Interviewer: The target is large ribosomal subunit protein uL18 from Bifidobacterium longum: MSVAILGKGKKVALKRRHARIRKRISGTPERPRLVVTRSNRHMVAQVVDDTKGITLVSASTLQADFAGFEGTKTEAAKKVGELIAEKAKAAGITAVVFDRGGNKYTGRVAAVADGAREGGLAL

The starting antibody Fv, numbered sequentially along each chain, is: VH: EVTLKESGPALVKPTQTLTLTCTFSGFSFTITGIGVGWIRQPPGKALEWLANIMGADGKSYNPSLKNRLTISKDTSKNQVVLTMTNMDPVDTATYYCARYFLDAFDVWGQGTMVTVSS VL: DIQMTQSPSSLSASVGDRVTITCLASEDIWNMLAWYQQKPGKAPKLLIYAASTLQSGVPSRFSGSGSGTDYTLTISSLQPEDFATYYCQQSMLSQLTFGGGTKVEIK

Here is the predicted structure of the unmutated complex.
């Protein structure tokens, strides 16, 4: 049985896909990775320099900037985007690679990206 | 250059209300993510966070003290005011105001010592 | 609220030593952690924010690392001016918390 012949094409295509995904979402010091994590209760955005394995700035809906906030979850997500953009700019970062984590956007993930753009980050 | 300076009484009697003013220069509350906080330190003890006020009027308080604390700002005077009710000798401490930016207190006042005694 | 457990509470070291101070958060703080230095009679001074980002003007012998709940301040080669008390502080919640402090003394 020549499973290796049929499997070679699929294995090569899979490797190329994984390499592209990893390469595309990898951040650099000049264009670090903006990653979003969400839960039922909060949303966290982080800007990561993958070459050093460090987080440069973070923002969450639980921070002081959200004390007294009364908007929807989508509005809170947009504010997280605006906040992470301001923190990034204060740290000298003007452009990021947005990491959706391989998921299609939801309204909240898209709202973070929208807020970051409105805050002046190039995405 | 960013500066902050605390002012208020050096001595208060038990049960009185303490009012502290932080006068700052070199920044304004219009920047997103900027605020001012109050931190105290009893002699020989650790730092204790009291309250923050953010540019969008978001206010947060140490939960152990929230019934005693009120923070406010007057942006026309570049001032932040902290009041603390029902002072007790255990509240004797150095009180600092500090700028809150990028999730940290990056510039501090020199502090003002407040002694609570009869 | 989030509790910050800082260790050790004190240590003795010699000039040139590598010093490590740890801070444990009671829950994930997503690298929203700062380190401060305080000398006797002085206001605290910010050393590191965002867990690992060095504040402008702070010597490169200071470094921060960690993630999740476990964070570390390292002084790679202790200098005479580094004898001070060090504090960590979380900013994940609007209700901020300092660690209990670590006093670094001359051996």
């Amino acid at each position: 049985m020549s499973v290796a012949i049929l499997g070679k094409g699929k294995k090569v295509a899979l490797k190329r896909r994984h390499a592209r995904i990893r390469k595309r979402i990898s951040g650099t010091p000049e264009r670090p990775r903006l990653v979003v994590t969400r839960s039922n209760r909060h949303m966290v955005a982080q800007v990561v320099d993958d070459t050093k394995g460090i987080t440069l700035v973070s923002a969450s809906t639980l921070q002081a900037d959200f004390a007294g906030f009364e908007g929807t979850k989508t509005e809170a997500a947009k504010k997280v985007g605006e906040l992470i953009a301001e923190k990034a700019k204060a740290a000298g970062i003007t452009a990021v690679v947005f990491d959706r984590g391989g998921n299609k956007y939801t309204g909240r993930v898209a709202a973070v990206a929208d807020g970051a753009r409105e805050g002046g980050l190039a995405l | 250059e960013v500066t902050l300076k605390e002012s208020g009484p050096a001595l208060v009697k038990p049960t009185q209300t303490l009012t502290l003013t932080c006068t700052f220069s070199g920044f304004s509350f219009t920047i997103t993510g900027i605020g001012v906080g109050w931190i105290r330190q009893p002699p020989g003890k650790a730092l204790e966070w009291l309250a923050n006020i953010m540019g969008a009027d978001g206010k947060s308080y140490n939960p152990s003290l929230k019934n005693r604390l009120t923070i406010s700002k007057d942006t026309s005077k570049n001032q932040v005011v902290l009041t603390m009710t029902n002072m007790d000798p255990v509240d004797t401490a150095t009180y600092y105001c500090a700028r809150y930016f990028l999730d940290a207190f990056d510039v501090w006042g020199q502090g003002t010592m407040v002694t609570v005694s009869s | 609220d989030i509790q910050m457990t800082q260790s050790p509470s004190s240590l003795s070291a010699s000039v040139g030593d590598r010093v490590t101070i740890t801070c444990l958060a009671s829950e994930d703080i997503w690298n929203m952690l700062a380190w401060y230095q305080q000398k006797p009679g002085k206001a605290p001074k910010l050393l590191i924010y965002a867990a690992s980002t060095l504040q402008s003007g702070v010597p490169s012998r200071f470094s921060g690392s960690g993630s999740g709940t476990d964070y570390t301040l390292t002084i790679s080669s202790l200098q005479p001016e580094d004898f001070a008390t060090y504090y960590c502080q979380q900013s994940m919640l609007s209700q901020l918390t300092f660690g209990g402090g670590t006093k670094v003394e001359i051996k």

Designer: Every structure and binding effect here is predicted, not measured in a laboratory.

Interviewer: The first trial pairs heavy S60→M with heavy D103→Y. The serine grazes target A64, while the aspartate hydrogen-bonds to target Q63 and forms a salt bridge with target K87. What happens to affinity?

Designer: Predicted affinity falls sharply, and no reliable pose emerges. Losing the aspartate's polar contacts is a likely cause, though either substitution could contribute. The start remains the running best.

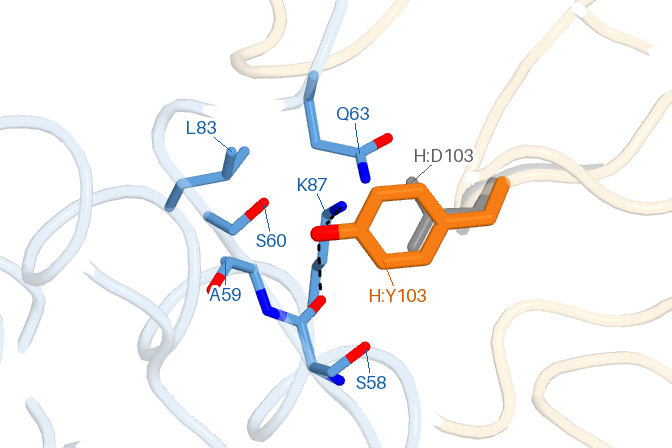
Heavy D103→Y near target Q63 and K87, with the old side chain gray, the new one orange and target residues blue. Each close-up shows one of several predicted models, with close polar atoms joined by dashes; some don't hold up in repeat predictions, and the text doesn't count them.

Interviewer: Heavy M54 rests against target A64. Does heavy M54→A hurt or help binding?

Designer: It hurts predicted binding and is dropped. Alanine makes no lasting contact, probably because it is too short.

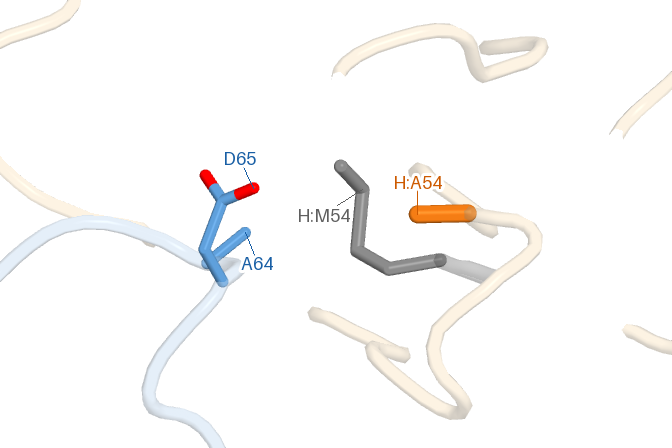
Heavy M54→A near target A64 and D65.

Interviewer: Heavy T32 lies against target E86, and light T53 brushes target T55 and L56. With heavy T32→N and light T53→V, does the binder become less sticky?

Designer: No, it is predicted to be about equally sticky, so neither is kept. Asparagine still meets target E86, and valine settles against target L56, without a net gain.

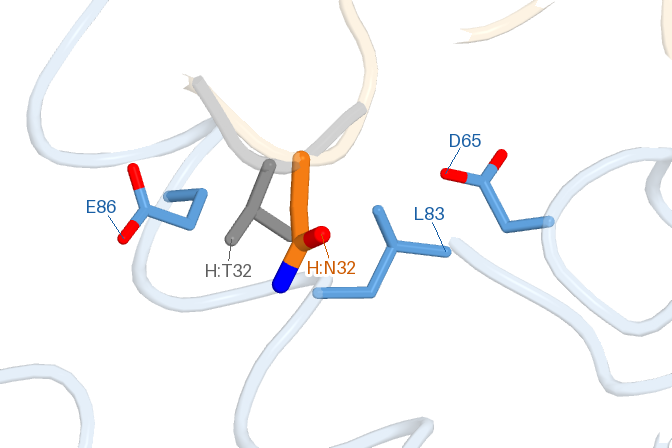
Heavy T32→N near target D65, L83 and E86.

Interviewer: Light W30 covers target T37 and V44, and its backbone hydrogen-bonds to target Q46 and S58. What does light W30→F do to affinity?

Designer: Modelled affinity holds steady, and tryptophan stays. Phenylalanine touches target V44 and Q46 and retains the backbone bonds, suggesting that a smaller ring suffices on this sheet.

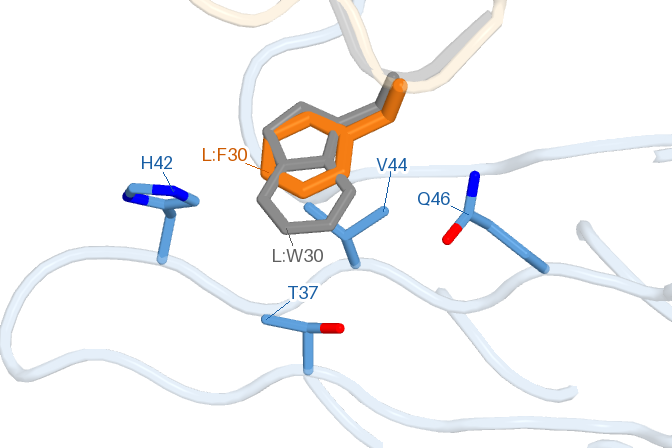
Light W30→F near target T37, V44 and Q46.

Interviewer: Light S94 touches target A64 and shares a backbone hydrogen bond with target L62. Say whether light S94→A hurts or helps.

Designer: It helps predicted binding and enters the running best. The contacts are unchanged, so they don't explain the gain. Perhaps a methyl group suits target A64 better than a hydroxyl.

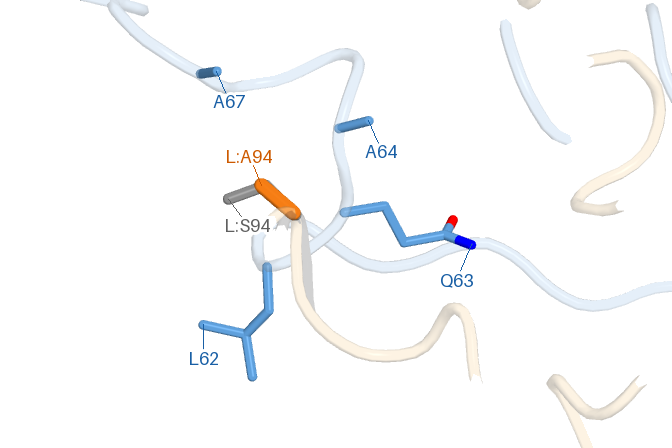
Light S94→A near target L62, Q63 and A64.

Interviewer: Light N31 sits against target T55. Is the light N31→D variant less sticky?

Designer: Yes, less sticky in the prediction, so asparagine stays. Aspartate adds a hydrogen bond to target T55, and other contacts appear, but light W30 loses its backbone bond to target S58 and light M32 leaves target Q63. The charge may unsettle this loop.

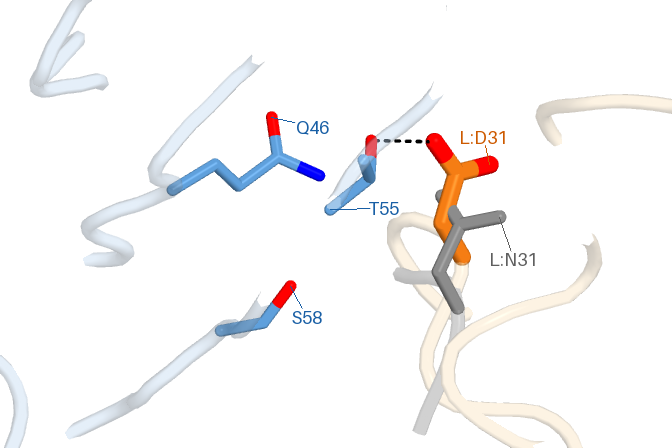
Light N31→D near target Q46, T55 and S58.

Interviewer: Heavy T32 contacts target E86, and light L93 contacts target L62. What happens to affinity with heavy T32→P and light L93→T?

Designer: Computed affinity stays about level, and the pair is set aside. Both new residues keep those partners. Hydrogen bonds gained elsewhere may offset packing lost by heavy M54 and light M32.

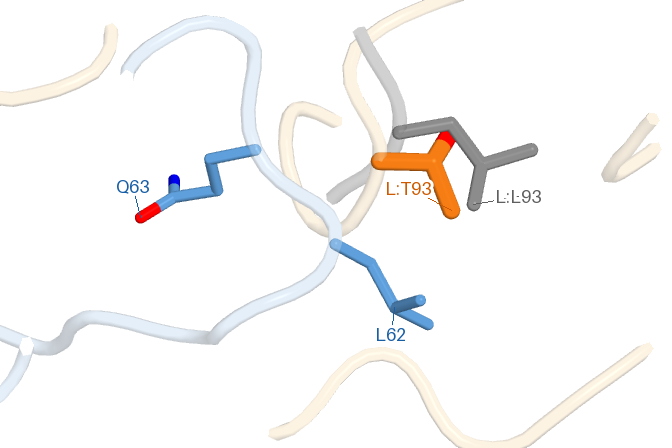
Light L93→T near target L62 and Q63.

Interviewer: Heavy G33 hardly reaches target D65 and L83, and light T53 skims target T55 and L56. Do heavy G33→I and light T53→I hurt or help?

Designer: They help predicted binding slightly, and both carry forward. Heavy I33 lies along target E86 and K87, and light I53 meets target L56, although heavy M54 leaves target A64. Added nonpolar packing may be responsible, but neither substitution can be credited alone.

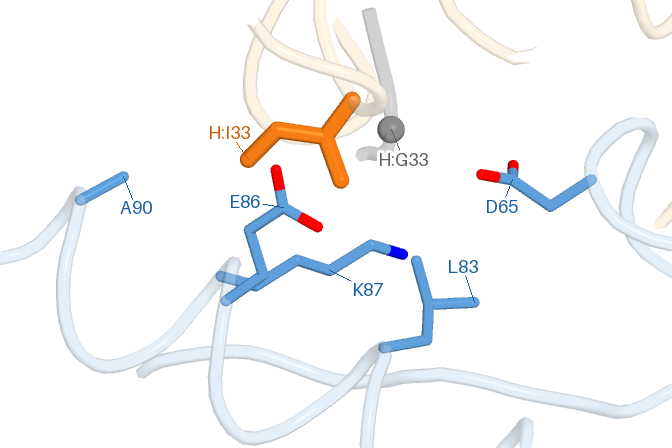
Heavy G33→I near target L83, E86 and K87.

Interviewer: Light E27 has no stable target contact. Does light E27→T make the binder less sticky?

Designer: No, expected stickiness is much the same, and glutamate stays. Threonine finds no steady partner either, which probably explains the indifference.

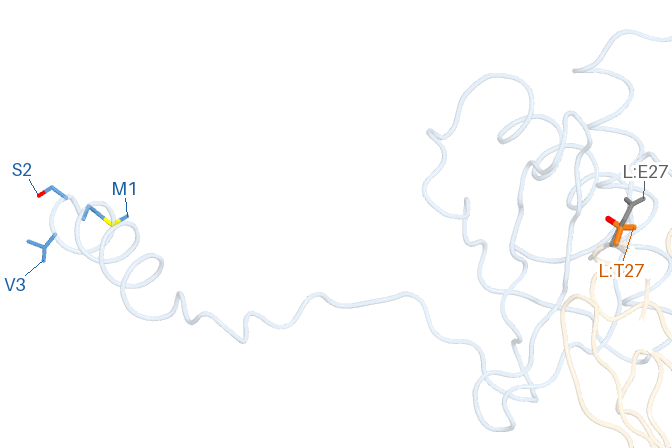
Light E27→T with target M1, S2 and V3.

Interviewer: Light L93 leans on target L62. What happens to affinity with light L93→T alone?

Designer: Predicted affinity rises slightly, giving a new running best. Threonine still touches target L62, while light M32 loses target A59, so the contacts offer no clear reason. The earlier neutral trial had a different background and included heavy T32→P.

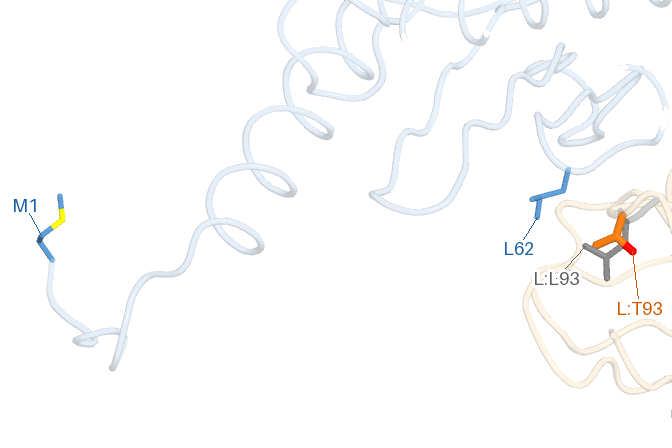
Light L93→T with target M1 and L62.

Interviewer: Heavy I33 presses against target E86 and K87. Does heavy I33→Y hurt or help?

Designer: It hurts modelled binding, so isoleucine stays. Tyrosine keeps target E86 but trades target K87 for A90. Light W30 and N31 lose hydrogen bonds to target Q46, and heavy D103 approaches the like-charged target D65. The bulky ring may shift the whole binder.

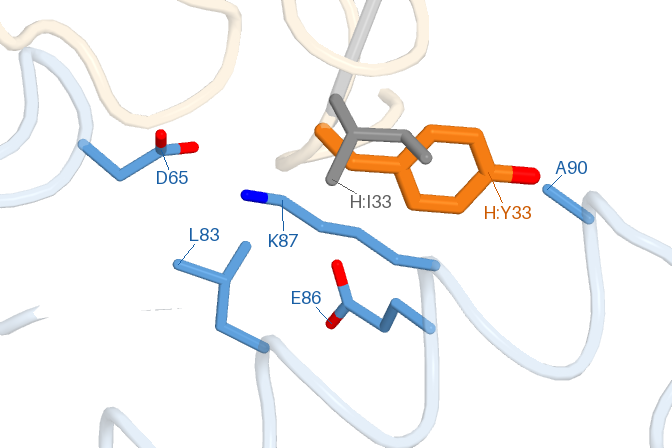
Heavy I33→Y near target E86, K87 and A90.

Interviewer: Heavy I33 meets target E86 and K87, while light M92 touches target H42 and S60, bonding to the latter through its backbone. With heavy I33→G and light M92→F, is the binder less sticky?

Designer: Yes, it is predicted to be less sticky, and both are dropped. Glycine only grazes target D65 and L83. Phenylalanine contacts target V44, S60 and L62 and keeps the backbone bond, but light W30 loses its bond to target S58. Lost helix packing, crowding by the ring, or both could be responsible.

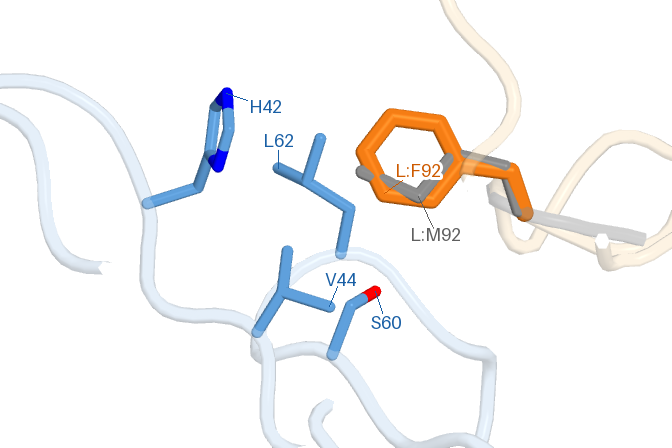
Light M92→F near target H42, V44, S60 and L62.

Interviewer: Heavy T32 now hydrogen-bonds to target E86, and light W30 covers target T37, V44 and Q46. How does affinity respond to heavy T32→P with light W30→F?

Designer: Predicted affinity holds steady, and neither is kept. Proline replaces the hydrogen bond with packing, while phenylalanine keeps tryptophan's contacts and adds target H42. Both positions seem tolerant.

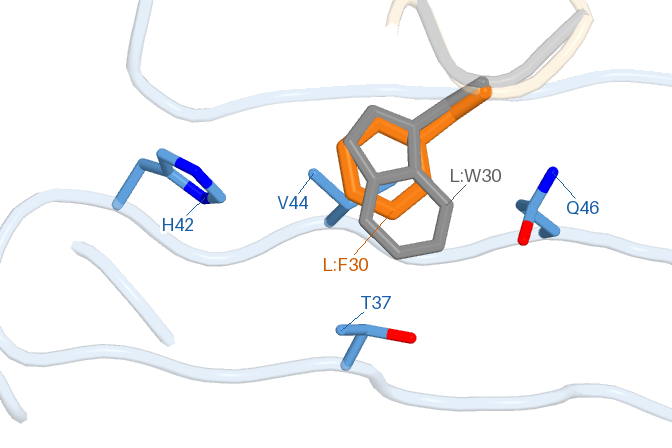
Light W30→F near target T37, H42, V44 and Q46.

Interviewer: Heavy I31 just brushes target E86, to which heavy T32 hydrogen-bonds. Do heavy I31→T and heavy T32→S hurt or help?

Designer: Neither, by prediction, so the running best stands. Both new residues hydrogen-bond to target E86, while light N31 loses its bond to target Q46. The new bonds may do little more than replace bonds to water.

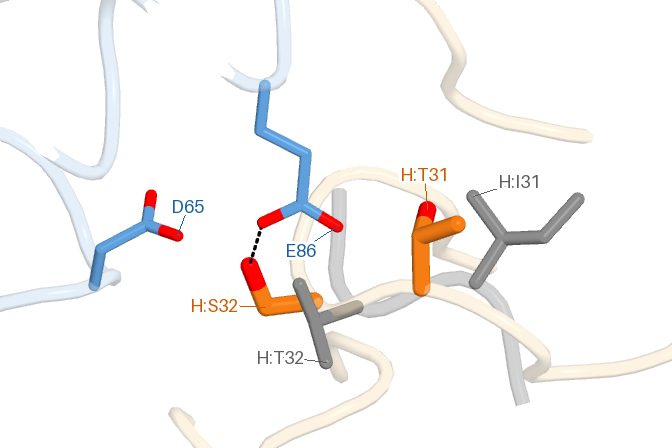
Heavy I31→T and T32→S near target D65 and E86.

Interviewer: Which design is best overall?

Designer: The one carrying heavy G33→I with light T53→I, L93→T and S94→A, predicted to bind far better than the start: VH: EVTLKESGPALVKPTQTLTLTCTFSGFSFTITIIGVGWIRQPPGKALEWLANIMGADGKSYNPSLKNRLTISKDTSKNQVVLTMTNMDPVDTATYYCARYFLDAFDVWGQGTMVTVSS VL: DIQMTQSPSSLSASVGDRVTITCLASEDIWNMLAWYQQKPGKAPKLLIYAASILQSGVPSRFSGSGSGTDYTLTISSLQPEDFATYYCQQSMTAQLTFGGGTKVEIK

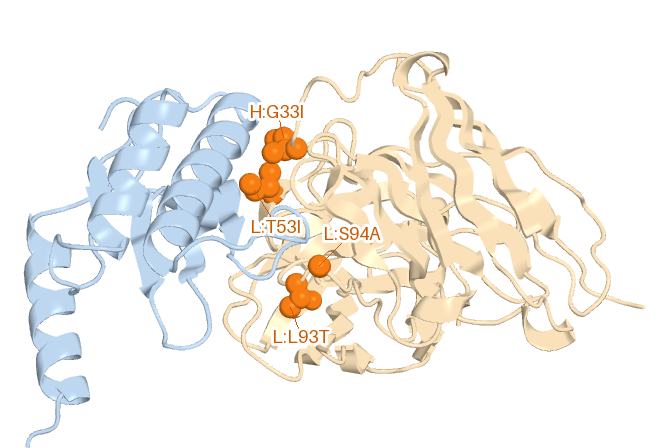
The final complex, with the target pale blue, the binder pale orange and side chains that differ from the start as orange spheres.

Interviewer: What does this target want from a binder?

Designer: Along the target's helix, the predictions favor an acidic heavy D103 paired with target K87, and nonpolar heavy I33, F101 and L102 over target E86, K87 and A90. On the strands, they favor an aromatic at light 30 with its backbone bonds intact, neutral light N31, and packing from light M32, I53 and M92. Beside the target's L62 to A64 loop, they favor alanine at light 94 and, slightly, threonine at light 93.

They disfavor aspartate at light 31, tyrosine at heavy 33 and alanine at heavy 54, as well as heavy I33→G with light M92→F and, above all, heavy S60→M with D103→Y. Extra hydrogen bonds to target E86 bring no evident predicted gain.